Q: The target is a PTS EIIA type-2 domain-containing protein from Spirochaetales.

Target sequence: MINFETILKPSCAAVRVAAANKDEALEATVRLLASGGKVSDPAKLLEDIRAREKLSSTGIGEGVAVPHALCEAIPETVLAVLRLAEPVDFGAIDGSPVDLIFMMAGPRGETTLHLKLLSKLARLLHDEEFRKAARAAPDGDALARLLFERD

Starting minibinder: MTLREIKDAEIEAARNAKTRDEAWMILDGFLLFMLHQSKLARAKIRRIRAKGGKSANDKKEIKRLAEIAEEAAGYFFMRSGDIVVEIMKQFD

Backbone model:
Amino acid sequence: MINFETILKPSCAAVRVAAANKDEALEATVRLLASGGKVSDPAKLLEDIRAREKLSSTGIGEGVAVPHALCEAIPETVLAVLRLAEPVDFGAIDGSPVDLIFMMAGPRGETTLHLKLLSKLARLLHDEEFRKAARAAPDGDALARLLFERD
Amino acid sequence: MTLREIKDAEIEAARNAKTRDEAWMILDGFLLFMLHQSKLARAKIRRIRAKGGKSANDKKEIKRLAEIAEEAAGYFFMRSGDIVVEIMKQFD
């Protein structure tokens, strides 16, 4: 069973996070993900996230980005969820600045699981009602709970 | 190239990938491309409707864009899990 509750610790969800630009937003999200204790090398993860993002923006529109990577420093698939205090330019195809970031990282041996979870996450983020609720969440715990409710 | 032709080419490329990392890059890029195409088509429809959207030319274009949006979204949401599992199994 592939559940958000399995891959997202509530401590890896945060709201009103300050970032001046895309690079700072990615750095802040990596730090948030690493706070869950499953990232042995945060600098390597950030490097891998940036490398994937350079190939094409993960800004999927409507103010949402899904930065992701397969990384040697990650023993199991993990997720961080972050809402920025102010939106930043992410190069999204619809031109919208991004304020909701869902970062997923996983080990290279779990490529199938990683892609299935990415698809499930993107499907949820296509839902306007979910995006509105995420933008209204008062804190990280409430934000995490929104994902758990959609398990 | 049509959306269908691009889809078929990318799936074939992923099937012919030599390594797990290569297949991953192709599938990851392709799935996000399909999602973006669906969202782009829907945004174009909204733009046409905001300008009136009633001419024969407008209705024809809306129908064309709706078909693109539906095909891309259907593939991304309905087929992506199965295709990914099938392709990535070759590296198990």

A: All structures and outcomes here are computed predictions, not measurements.

Q: What does the binder mutation p.Phe77Ser do?

A: Phe77, in helix 3, has no assignable contacts because the starting binder cannot be placed reliably on the target. The ranking hardly moves, and the start remains the incumbent, or best design so far. Serine leaves the placement uncertain too.

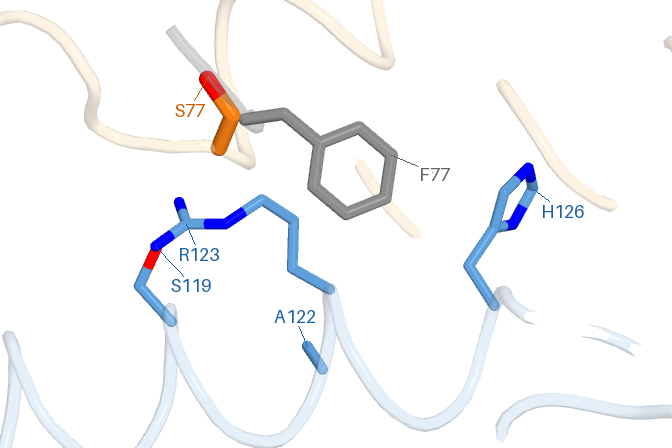
The p.Phe77Ser site, with the old side chain gray, the new one orange, and target Ser119, Ala122, Arg123 and His126 blue. Throughout, dashed lines are the polar contacts of just the one model drawn; the text follows the consensus of the predictions, so the two can differ.

Q: And p.Arg20Ser, in helix 2?

A: Arg20's partners are likewise unknown. Predicted affinity is about the same, so arginine stays. There is still no dependable binding mode to interpret.

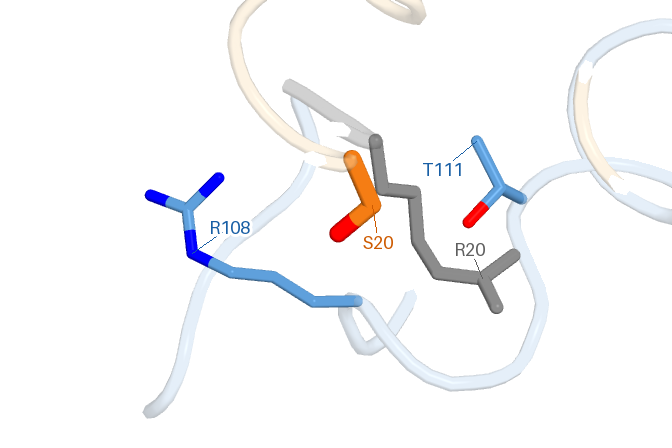
The p.Arg20Ser site with target Arg108 and Thr111.

Q: What about p.Leu32Phe?

A: Leu32, also in helix 2, has no trustworthy contacts either. The modelled interface improves, making this the incumbent. The binder now takes a defined position, with Phe32 against target Thr58, Ile60, Val66 and His68. The larger ring probably fills this partly nonpolar patch well enough to anchor the helix.

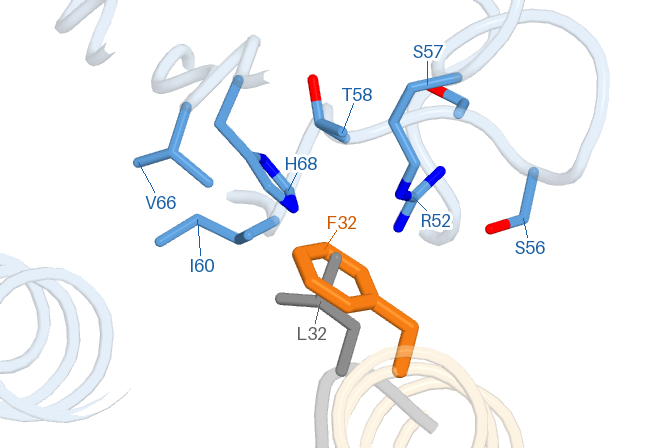
The p.Leu32Phe site with target Thr58, Ile60, Val66 and His68.

Q: How does p.Leu35Phe fare, one turn along?

A: Leu35 rests against target Ile60. The variant ranks worse and is dropped. Phe35 still meets Ile60, while binder Lys39 gains a salt bridge to target Glu62 and binder Val84 reaches target Thr112. These contacts don't explain the loss, though the ring may fit less comfortably.

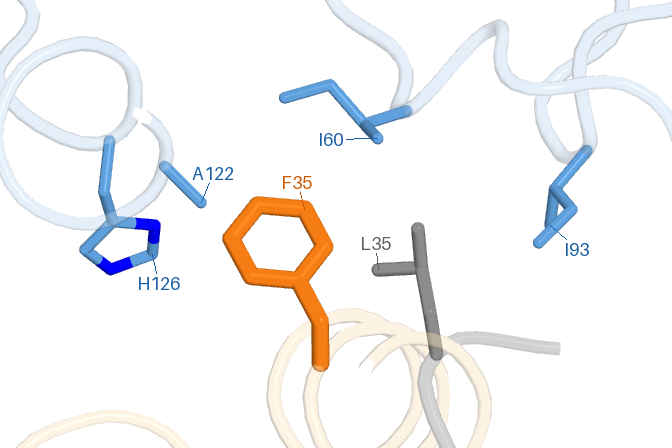
The p.Leu35Phe site with target Ile60, Ile93, Ala122 and His126.

Q: What happens with p.Phe77Trp?

A: In the incumbent, Phe77 lies against target His126. This step is a predicted loss, so phenylalanine stays. Trp77 contacts target Ala122 and Arg123 instead, suggesting that the bulkier indole cannot occupy the same spot.

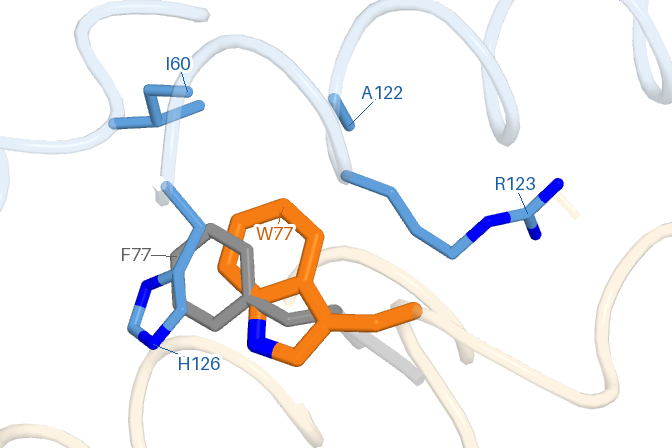
The p.Phe77Trp site with target Ala122, Arg123 and His126.

Q: And p.Leu35Arg?

A: This again replaces the leucine touching target Ile60. The modelled interface deteriorates sharply, and the mutation is discarded. The binder no longer has a reliable placement, plausibly because burying a charge beside isoleucine is costly. With phenylalanine also poorer, both shape and nonpolar character seem to matter here.

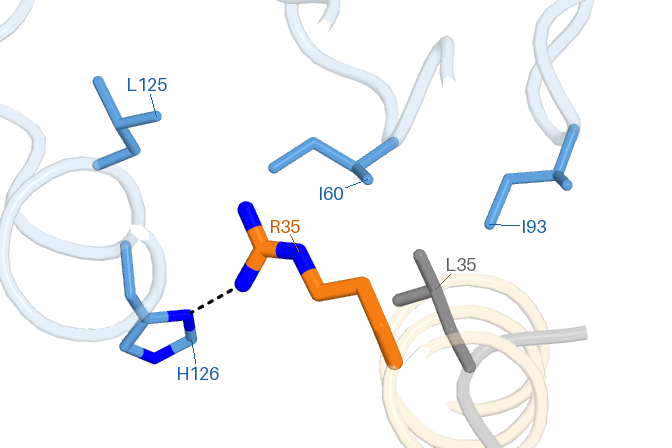
The p.Leu35Arg site with target Ile60, Ile93, Leu125 and His126.

Q: What does p.Lys39Ala do?

A: Lys39, in helix 2, only grazes target Ile60, Glu62 and Ile93. The result is a large predicted gain and a new incumbent. Ala39 itself just brushes target Ile60, Gly61, Ile93 and Asp94. Elsewhere, binder Leu31 and Leu35 gain packing with target Leu118 and Ala122, respectively, and binder Arg42 forms a salt bridge with target Glu62. Removing the long side chain probably lets the helix settle closer.

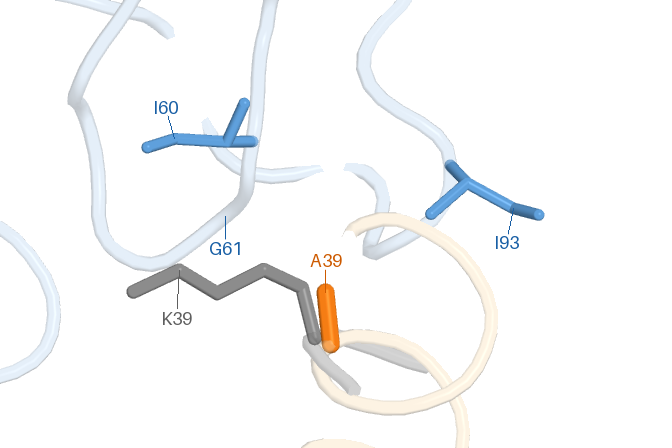
The p.Lys39Ala site, with the old binder laid onto the new pose, beside target Ile60, Gly61 and Ile93.

Q: How about p.Val85Asp, in helix 4?

A: Val85 leans on target Lys116. Predicted affinity is essentially unchanged, and valine is retained. Asp85 makes a salt bridge with that lysine, perhaps an even trade for the lost packing.

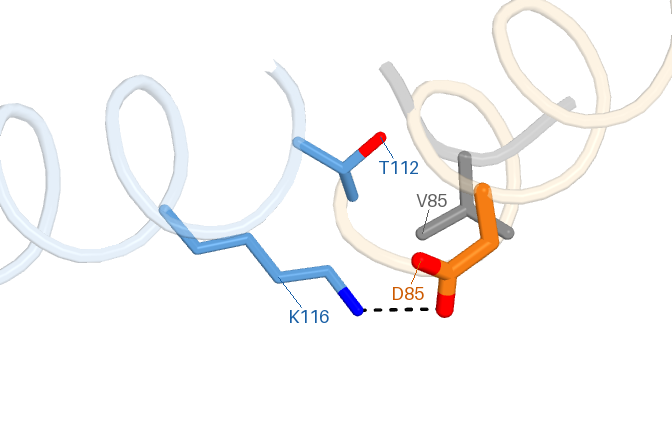
The p.Val85Asp site with target Thr112 and Lys116.

Q: What comes of p.Trp24Tyr + p.Arg79Leu?

A: Trp24, in helix 2, sits against target Leu70, Thr111 and Leu115, while Arg79, in helix 3, has no lasting target contact. The variant is a better predicted binder, and both mutations carry forward. Tyr24 keeps that packing and adds a hydrogen bond to target His114, while Leu79 skims target Leu115, Lys116 and Ser119.

Target Ser119 also gains packing from binder Leu31 and a backbone hydrogen bond with binder Phe76, which now meets target His126. Both helices may sit more snugly, but neither mutation can be credited alone.

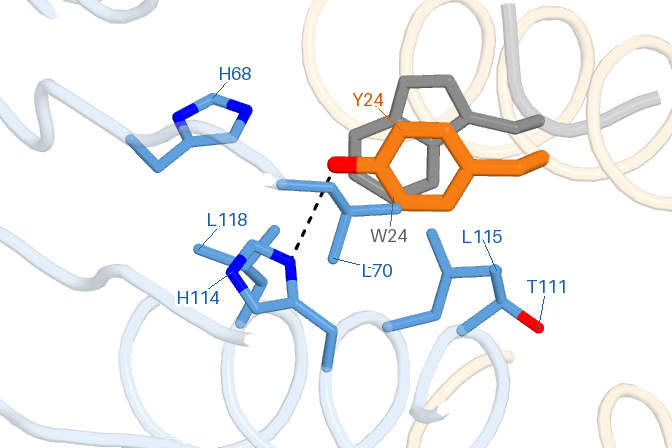
The p.Trp24Tyr site with target Leu70, Thr111, His114 and Leu115.

Q: What if p.Tyr24Phe follows?

A: That removes the hydroxyl from the ring hydrogen-bonded to target His114. The ranking holds about level, and tyrosine stays. Phe24 nestles against target Leu70, Thr111, His114 and Leu115, so aromatic packing appears to matter more than the hydrogen bond.

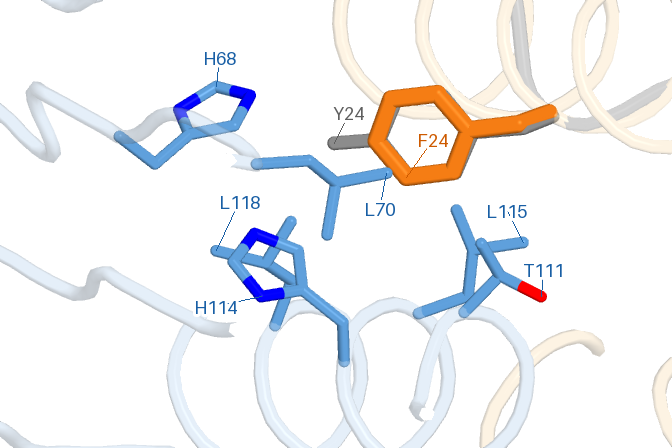
The p.Tyr24Phe site with target Leu70, Thr111, His114 and Leu115.

Q: And p.Arg42Ser, in helix 2?

A: Arg42 pairs with target Glu62 and touches target His126, but lies near the target's positive Arg131. There is no clear predicted gain or loss, so the incumbent stands. Ser42 scarcely reaches Glu62. Relief from repulsion may offset the lost contacts.

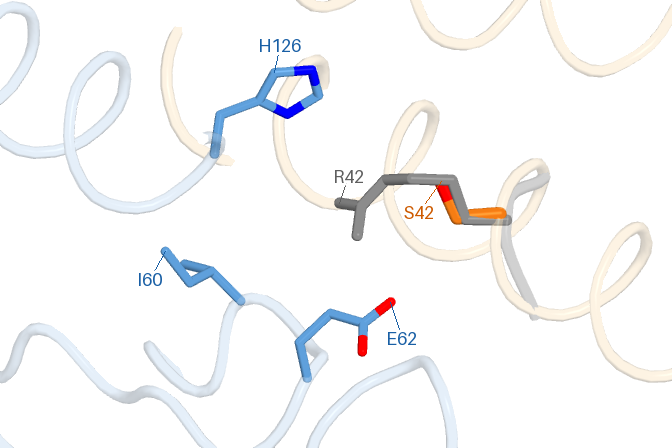
The p.Arg42Ser site with target Ile60, Glu62 and His126.

Q: Where does p.Phe76Ala lead?

A: Phe76, in helix 3, contacts target Ala122 and His126 and has that backbone hydrogen bond to Ser119. Predicted affinity increases, and this becomes the incumbent. Ala76 keeps the bond, binder Phe77 takes over the packing against Ala122 and His126, and binder His36 gains a hydrogen bond to the backbone of target Gly59. The neighboring rings may have been competing for one surface.

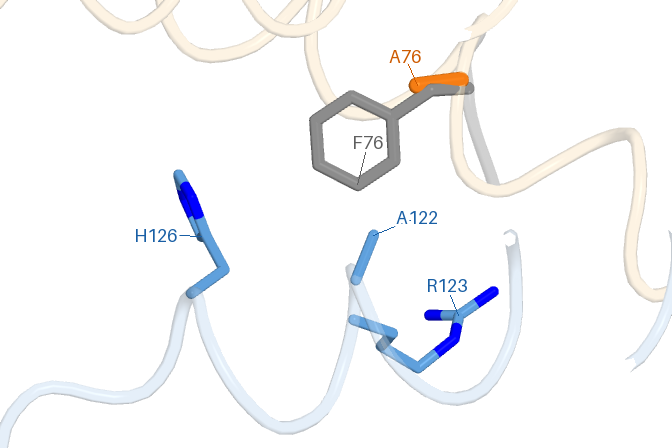
The p.Phe76Ala site with target Ala122, Arg123 and His126.

Q: What about p.Ser80Trp, in the same helix?

A: Ser80 fits against target Ser119 and Lys120, with a backbone hydrogen bond to Ser119. The variant ranks much the same and is not kept. Trp80 preserves the bond and lies along target Lys116 and Lys120, whose flexible side chains may accommodate the bulk without benefit.

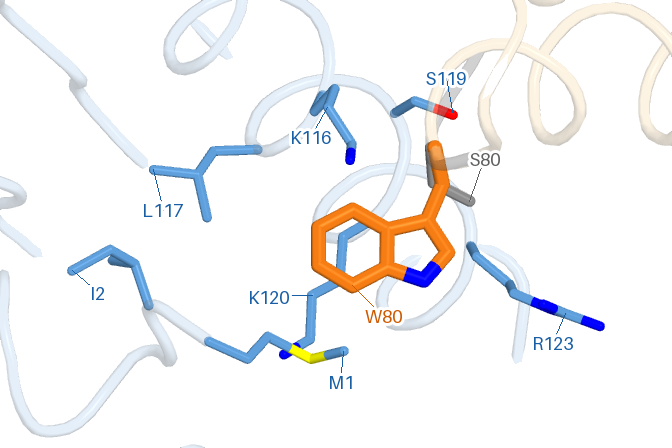
The p.Ser80Trp site with target Lys116, Ser119 and Lys120.

Q: How does p.Asp21Glu fare?

A: Asp21, in helix 2, has only glancing contact with target Arg108. Predicted affinity barely shifts, so aspartate remains. Glu21 finds no consistent partner, suggesting a peripheral position.

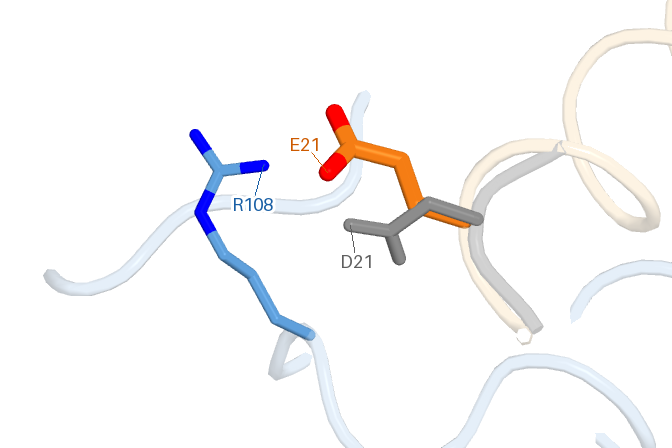
The p.Asp21Glu site with target Arg108.

Q: And p.Leu40Phe?

A: Leu40, in helix 2, touches target Ile93. The step is roughly neutral in the ranking, and leucine stays. Phe40 meets the same residue, so either nonpolar side chain seems sufficient.

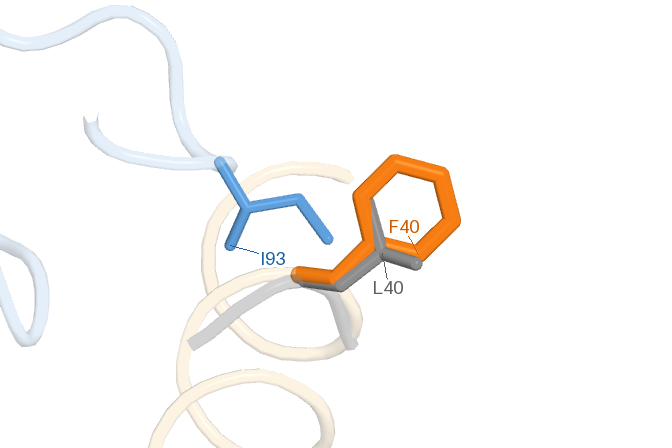
The p.Leu40Phe site with target Ile93.

Q: Which design ranks best overall?

A: The one carrying p.Trp24Tyr + p.Leu32Phe + p.Lys39Ala + p.Phe76Ala + p.Arg79Leu. It is a far better predicted binder than the start, with a confidently modelled interface.

Its sequence: MTLREIKDAEIEAARNAKTRDEAYMILDGFLFFMLHQSALARAKIRRIRAKGGKSANDKKEIKRLAEIAEEAAGYAFMLSGDIVVEIMKQFD

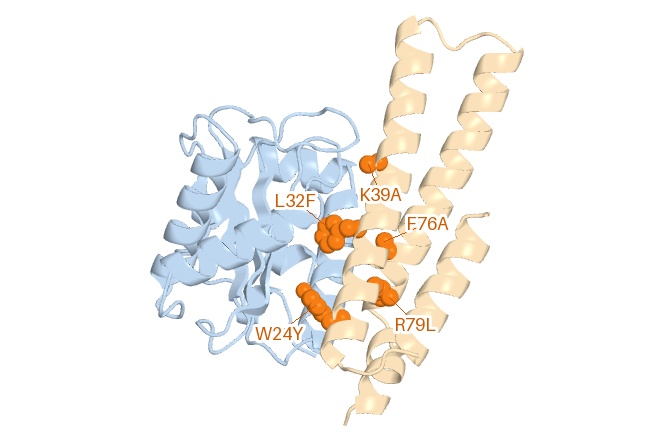
The whole final complex, with the target pale blue, the binder pale orange and side chains that differ from the start as orange spheres.

Q: What does this target want from a binder?

A: The predictions favor a closely seated helix 2 with a largely nonpolar face. That means phenylalanine at binder position 32 against target Ile60 and Val66, leucine at 35, a small residue at 39, and tyrosine or phenylalanine at 24 against target Leu70 and Leu115. On helix 3, they favor alanine at 76 beside phenylalanine at 77, with backbone hydrogen bonds to target Ser119.

Salt bridges flank this core, including binder Asp28 with target Arg52 and binder Arg46 with target Glu62 and Asp94, though no step tests those pairings. Binder positions 21, 40, 42, 80 and 85 tolerate the substitutions tried. The predictions argue against arginine or phenylalanine at 35, lysine at 39, phenylalanine at 76 and tryptophan at 77.